The target is replication protein A 70 kDa DNA-binding subunit from ants (Formicidae), possibly a single domain of it: MYNLTEGALEKIMRDIDVPNPVLQVLSYKKLPRNANKDGSGNDRFRLLISDGQKLNSFTMLSAQLNDLITKNILNDYAICEITKYFMSSVYNNGEYKRVMLILDMEVLVSGDQVGNKIGNPTNIEMKP

The starting design is a minibinder of 64 residues: SKEEYERLVKELEEAFDEFFKLFDELEDLLEGGADKDVKKEATFKIYQAFERMEYLEKLIEKFQ

Co-folded model of the target and the binder:
């Protein structure tokens, strides 16, 4: 049995702390790296996350969690408990700019078992 | 033009490289317990890099 922490993303994006939200990772994307690099540094993955009502596409995975992806523990549609995250926002040009970084998480249900997007989440609208 | 396309692709690669560097720096700051103003400045730089990446991606789409 898994229930998403509905409303969590809207709260987080407004600097309201939500302890240990349970979210769905709808998908992830490995960001491209310059092929001429010497191989140093970490790959970066950008996540599309959902709380069942809203989704956010500007969420980055901490590099220390990359093996969750490479070992296929974290996969499309997985249900995850976010145990530590960083969120910061700055106001610029009439808009809030938001950066979310997931620092630690636990995969509660493999995406293979979930199999689909929960609910019909829409993009978060952030206005001052 | 083909030259403009290639320049945009190179600029996008540079923007991704800067984005990676800024996130590495942010994680170091978080581990080091940096103060709020330092973290906020790092966040601003990251978002500027992201906006540049999105802008460049949209320009490149016009060629295809």
């Amino acid at each position: 049995m898994y229930n998403l922490t509905e409303g969590a993303l809207e709260k987080i994006m407004r600097d309201i702390d939500v302890p240990n939200p349970v979210l769905q990772v709808l998908s992830y994307k490995k960001l491209p790296r310059n092929a001429n690099k010497d191989g140093s540094g970490n790959d970066r993955f950008r996540l599309l996350i959902s709380d069942g009502q809203k989704l956010n596409s500007f969420t980055m995975l901490s590099a220390q969690l990359n093996d969750l992806i490479t070992k296929n523990i974290l996969n499309d549609y997985a249900i995850c408990e976010i145990t530590k995250y960083f969120m910061s926002s700055v106001y610029n040009n009439g808009e809030y700019k938001r950066v979310m970084l997931i620092l630690d998480m636990e995969v509660l249900v493999s995406g293979d078992q979930v199999g689909n997007k929960i609910g019909n989440p829409t993009n978060i609208e952030m206005k001052p | 033009s083909k030259e403009e396309y290639e320049r945009l692709v190179k600029e996008l690669e540079e923007a991704f490289d800067e984005f990676f560097k800024l996130f590495d720096e942010l994680e170091d700051l978080l581990e080091g317990g940096a103060d709020k103003d330092v973290k906020k400045e790092a966040t601003f730089k990251i978002y500027q890099a992201f906006e540049r990446m999105e802008y460049l991606e949209k320009l490149i789409e016009k060629f295809q």

The site lies across the target's strands and neighbouring loops. The strands offer a hydrophobic surface that includes M60, F86, V90, V99 and L101, which the loop residues L31 and F58 extend. Around it stand the target's basic K29, R33, R44, R46 and K97. The binder meets this surface with two helices, presenting F19, F20, F23, D24 and E27 from the first and T43, I46, Y47 and F50 from the second, among others.

All structures here are predicted, and every binding outcome is computed from them rather than measured. Each design is made from the best one so far, the incumbent, and compared with it.

The first design swaps two aromatics, F20W and F50M. F20 rests against target L31, R33, D43 and R44, and F50 against target R46 and F58. The model indicates impaired binding, so the starting design remains the incumbent. W20 reaches target N42 but leaves L31, M50 keeps only target F58, and the binder's F19 loses its own contact with F58. Poorer packing may outweigh a new salt bridge from E54 to target R46, though neither swap can be blamed alone.

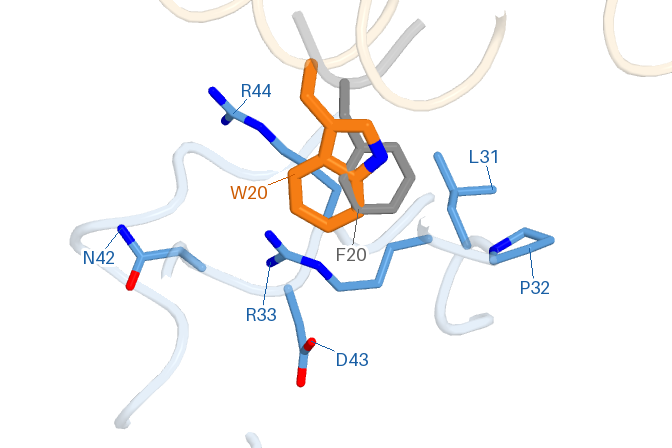
F20W, with the old side chain in gray, the new one in orange, and target residues including L31, R33, N42 and R44 in blue. Throughout, dashed lines are the polar contacts of just the one model drawn; the text follows the consensus of the predictions, so the two can differ.

The next design pairs F20Y with F23A. F20 lies among target L31, R33, D43 and R44, while F23 covers target R44, M60, V99 and L101. The predicted outcome is a gain of affinity, and both swaps are carried forward. Y20 hydrogen-bonds to the backbone of target L31 and P32, and A23 touches target R44 and bonds to it through the binder's backbone. The hydroxyl probably adds a polar anchor to the ring's packing, and the smaller alanine may let the helix settle differently, but their shares cannot be separated.

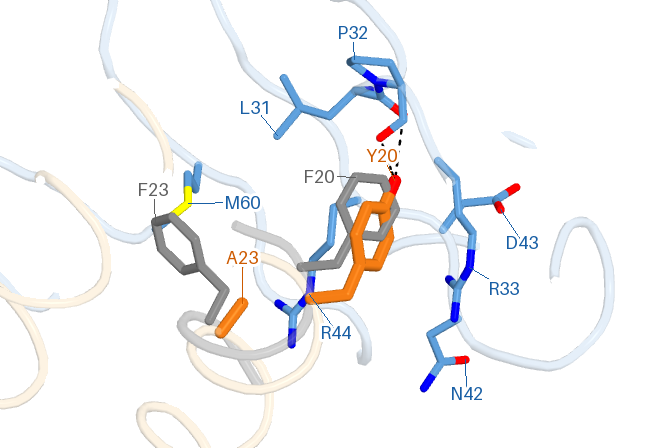
F20Y and F23A beside target L31, P32, R33, R44 and M60.

K21V in the first helix and Q48E in the second replace residues that have no lasting contact with the target. The modelled interface is plausibly more stable, and this design becomes the incumbent. Neither new side chain engages the target steadily. Y20 picks up target L31 and a hydrogen bond to the backbone of R44, while D17 loses a salt bridge to target K37. These indirect shifts do not clearly explain the gain.

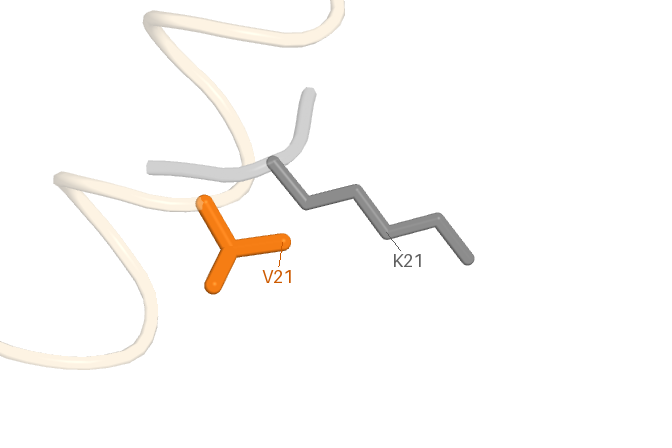
K21V, with no target residue near enough to be drawn.

Y47H and E54D both shorten side chains on the second helix. Y47 lies on target F58, K97 and V99, and E54 touches target F58 and forms a salt bridge with R46. The pair is classed as affinity-enhancing in prediction, and both swaps are kept. H47 holds on to target F58 and K97 and adds a hydrogen bond to the backbone of R98, while D54 preserves the salt bridge. T43 also gains a hydrogen bond to target S88. The compact imidazole may suit the strand's exposed backbone, although the aspartate could contribute too.

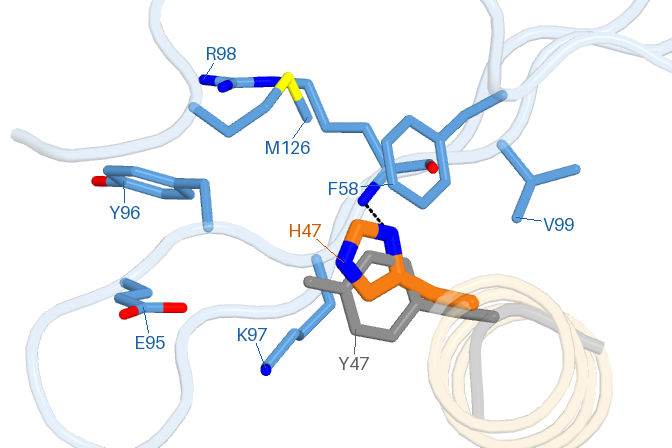
Y47H near target F58, K97, R98 and V99.

D24Y puts an aromatic ring in place of a first-helix carboxylate that pairs with target R44. Computed binding comes out far weaker than for the incumbent. The variant has no reliable placement on the target, so its contacts cannot be read. This single swap suggests that the charge pair is important, that the position cannot accommodate a ring, or both.

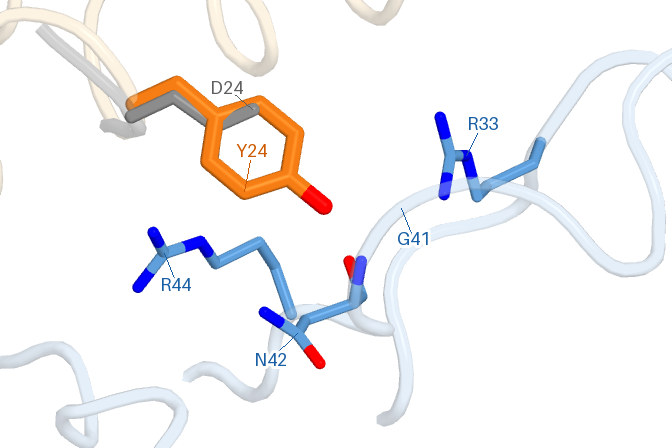
D24Y laid onto the earlier design's pose, near target R33, N42 and R44.

Another design combines Y20L and D54E. Y20 nestles against target L31, R33, D43 and R44 and bonds to the backbone of L31 and R44, while D54 pairs with target R46. The swaps greatly weaken predicted affinity and are dropped. No dependable bound arrangement emerges. Since glutamate at 54 makes the salt bridge in an earlier incumbent, suspicion falls mainly on the leucine.

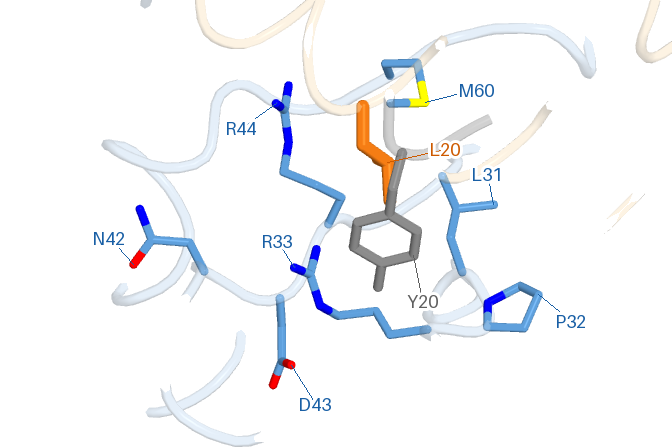
Y20L among target L31, R33, D43 and R44.

D17N and D54P each remove a negative charge. D17, on the first helix, only grazes target N34, whereas D54 holds the salt bridge to target R46. The model reports severely impaired binding, and the incumbent stands. The binder's position is too uncertain to give contacts. Proline cannot pair with arginine and tends to disrupt a helix, which makes it the likelier cause, though D17N is not tested alone.

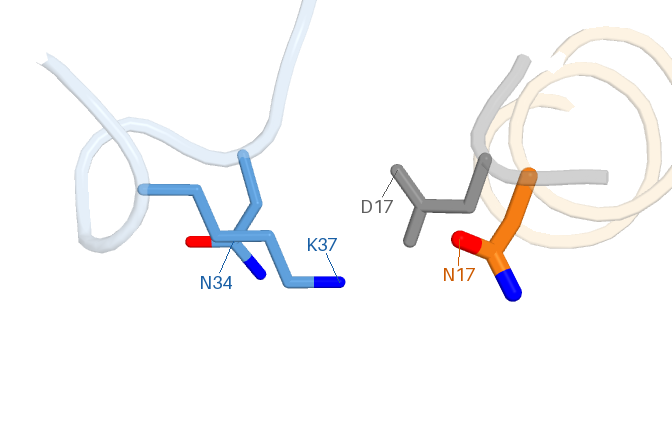
D17N laid onto the earlier design's pose, beside target N34 and K37.

L30M and E57Y alter one position in each helix. L30 leans on target F86, and E57 forms a salt bridge with target K29. The prediction is a large loss of affinity, so neither swap is kept. M30 still meets target F86, but Y57 merely brushes target K29, and L26 shifts from target F86 to L101. The missing charge pair is a reasonable explanation, with altered hydrophobic packing as a possible second cost.

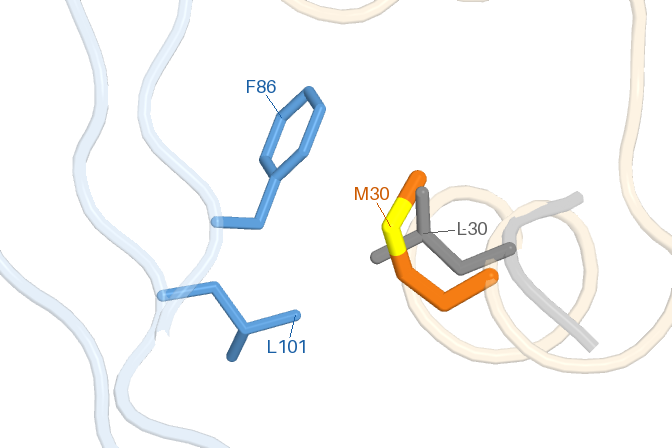
L30M beside target F86 and L101.

Y20L is next made alone, replacing the tyrosine that lies in the target's loops and bonds to the backbone of L31 and R44. The modelled interface is plausibly much less stable, and the tyrosine stays. L20 touches only target R33 and R44 and makes neither hydrogen bond. This swap is therefore sufficient for a large predicted loss, probably because leucine has neither the ring's reach nor its hydroxyl.

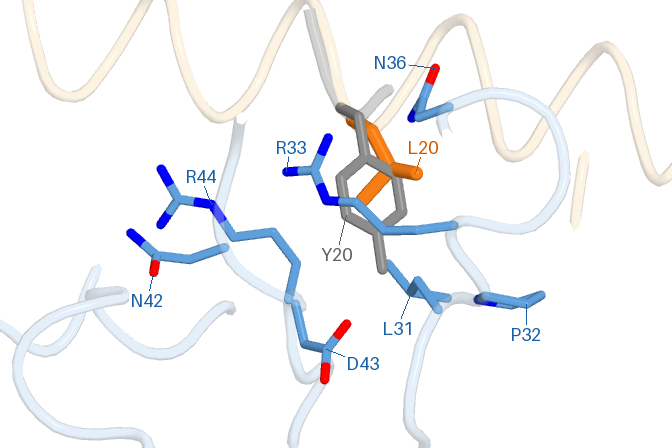
Y20L with target L31, P32, R33, D43 and R44.

H47W and D54Q return to the second helix. H47 contacts target F58 and K97 and bonds to the backbone of R98, and D54 pairs with target R46. The computation classes this design as strongly affinity-reducing, and it is set aside. W47 retains the packing but lacks the hydrogen bond, while Q54 finds no steady partner. A larger ring apparently cannot make up for the polar links that the two swaps remove.

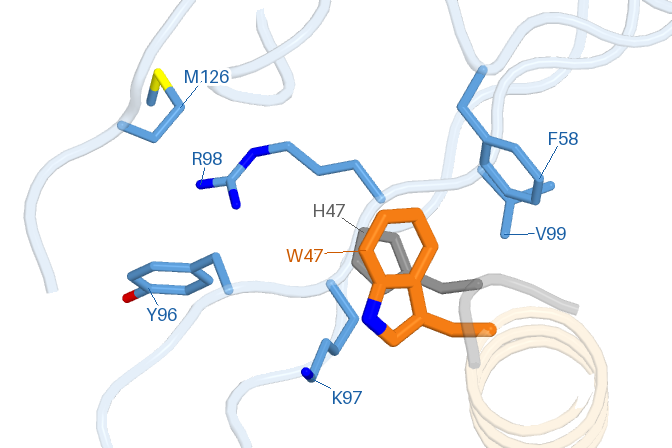
H47W near target F58, K97, R98 and V99.

F44V trims a second-helix side chain that lies against target N92 and K97. Predicted binding comes out stronger than for the incumbent, which this design replaces. V44 sits on target V90 and N92. Meanwhile E48 comes to touch target K97, E51 loses its salt bridge to that lysine, and M53 reaches target L31. A small branched side chain seems to fit this stretch of strand better than a phenyl ring.

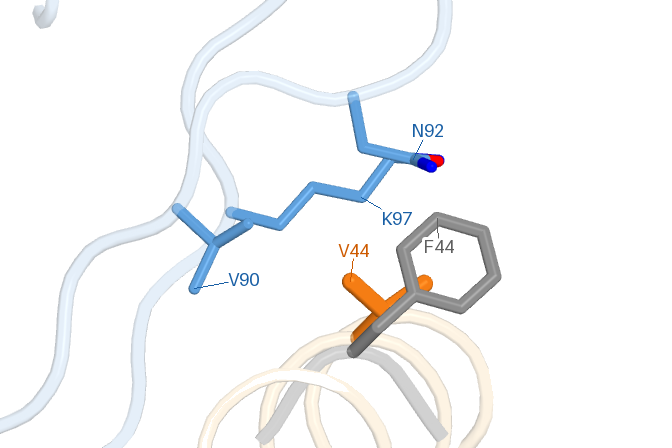
F44V beside target V90, N92 and K97.

F50W and E57I follow. F50 rests on target R46 and F58, and E57 pairs with target K29. Together the swaps sharply weaken expected affinity and are discarded. The model finds no trustworthy pose. Crowding at 50 and the loss of charge at 57 are both possible causes, and the latter would agree with the design containing E57Y.

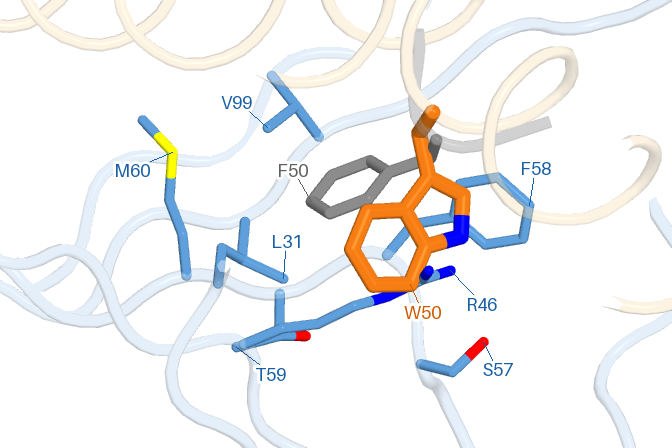
F50W laid onto the earlier design's pose, near target R46, F58 and M60.

F50W is then combined with K40D. K40, also on the second helix, touches target V90, and F50 again starts on target R46 and F58. The model shows impaired binding, leaving the incumbent in place. D40 still touches target V90, and W50 extends its contacts to target S57, T59 and M60, but E57 loses its salt bridge to target K29. The indole may displace the helix enough to break that pair, so a wider contact need not mean a better fit.

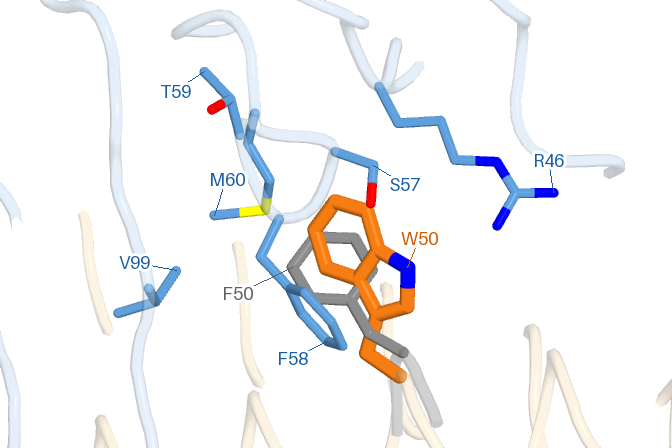
F50W against target R46, S57, F58, T59 and M60.

K40D appears again, now with M53Q. K40 contacts target V90, and M53 lies on target L31. No appreciable change in affinity is predicted, and the incumbent is retained. D40 keeps the lysine's contact, while Q53 exchanges hydrophobic packing for a hydrogen bond to target R46. Unless the two effects cancel, both positions are tolerant, which points to F50W as the main liability in the preceding design.

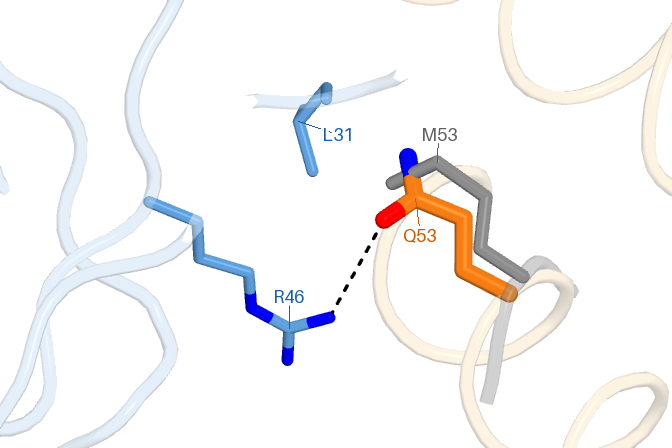
M53Q with target L31 and R46.

L30G and T43W shrink one side chain and enlarge another. L30 touches target F86, while T43 hydrogen-bonds to target S88 and fits against V90, R98 and V99. In the model the interface is plausibly far less stable, and both swaps are dropped. G30 scarcely reaches the target. W43 meets target F86, S88, V99 and L101 without the hydrogen bond, and the binder's L26 and K39 both leave F86. The indole may intrude on existing packing, and glycine may also loosen the first helix.

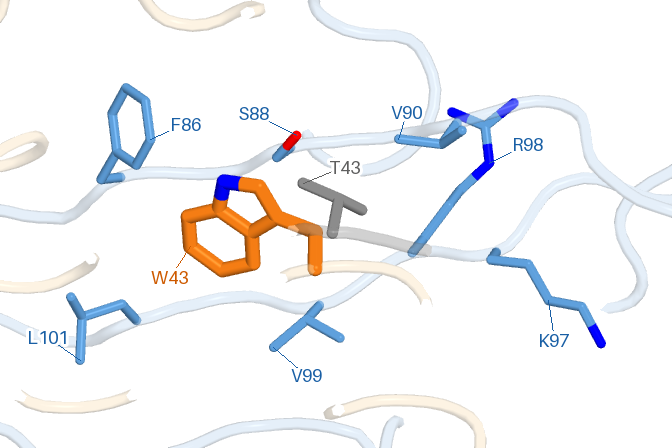
T43W among target F86, S88, V90, V99 and L101.

F16Y adds a hydroxyl to a first-helix ring that lies on target L31 and P32. Computed binding comes out about equal to that of the incumbent, so F16 remains. Y16 keeps both contacts and adds a hydrogen bond to target K29. A bond to a flexible lysine may offer little over the water it replaces.

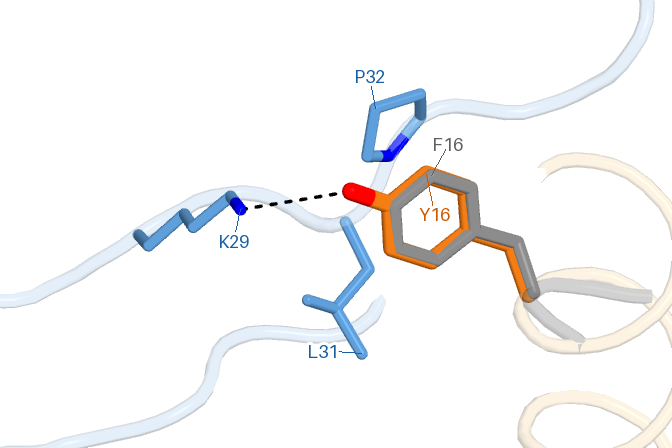
F16Y beside target K29, L31 and P32.

F19M and E27H both lie on the first helix. F19 rests on target L31 and M60. E27 forms a salt bridge with target R44, hydrogen-bonds to target S62 and the backbone of A63, and touches L101. The swaps greatly weaken predicted affinity and are not kept. No well-defined complex results. Histidine is unlikely to reproduce the carboxylate's network, though the loss of the ring at 19 may matter as well.

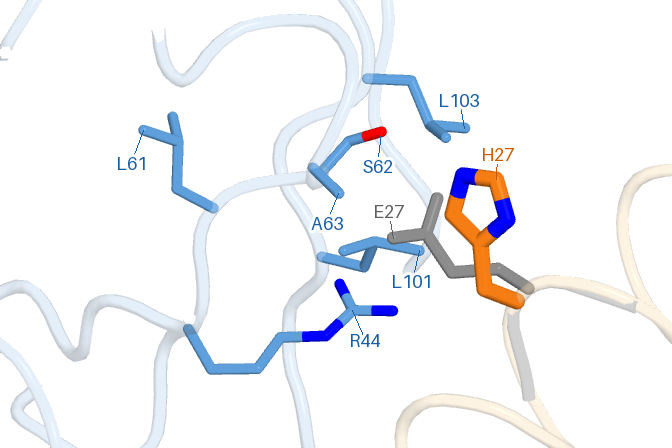
E27H laid onto the earlier design's pose, near target R44, S62, A63 and L101.

The best design overall is the incumbent established by F44V, which also carries F20Y, K21V, F23A, Y47H, Q48E and E54D. Its interface is modelled with confidence, and its predicted binding is far better than that of the starting design.

Its sequence is: SKEEYERLVKELEEAFDEFYVLADELEDLLEGGADKDVKKEATVKIHEAFERMDYLEKLIEKFQ

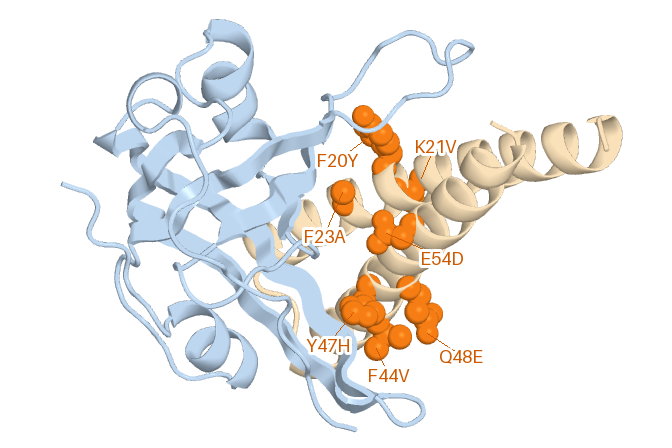
The whole final complex, with the target in pale blue, the binder in pale orange, and the side chains that differ from the start as orange spheres.

Against this target, the predictions favor a hydrophobic face bordered by well-placed acids. F16 and F19 cover target L31, L26 and L30 meet target F86, I46 lies on target V99, and F50 rests on target R46 and F58. Around them, D24 and E27 pair with target R44, D54 with target R46, and E57 with target K29. Every design that removes one of these four charges fares far worse in prediction, although only the swap at 24 is tested alone.

The predictions also favor side chains that combine packing with a hydrogen bond: tyrosine at 20 for the target's loop backbone, histidine at 47 for the backbone of target R98, and threonine at 43 for target S88. Valine is preferred to phenylalanine at 44, and alanine serves at 23 alongside Y20, while positions 16, 40 and 53 appear to allow some variation. The changes to avoid are leucine at 20, loss of the paired acids and, on the evidence of combined swaps, tryptophan at 20, 43, 47 or 50 and proline or glycine within the contacting helices.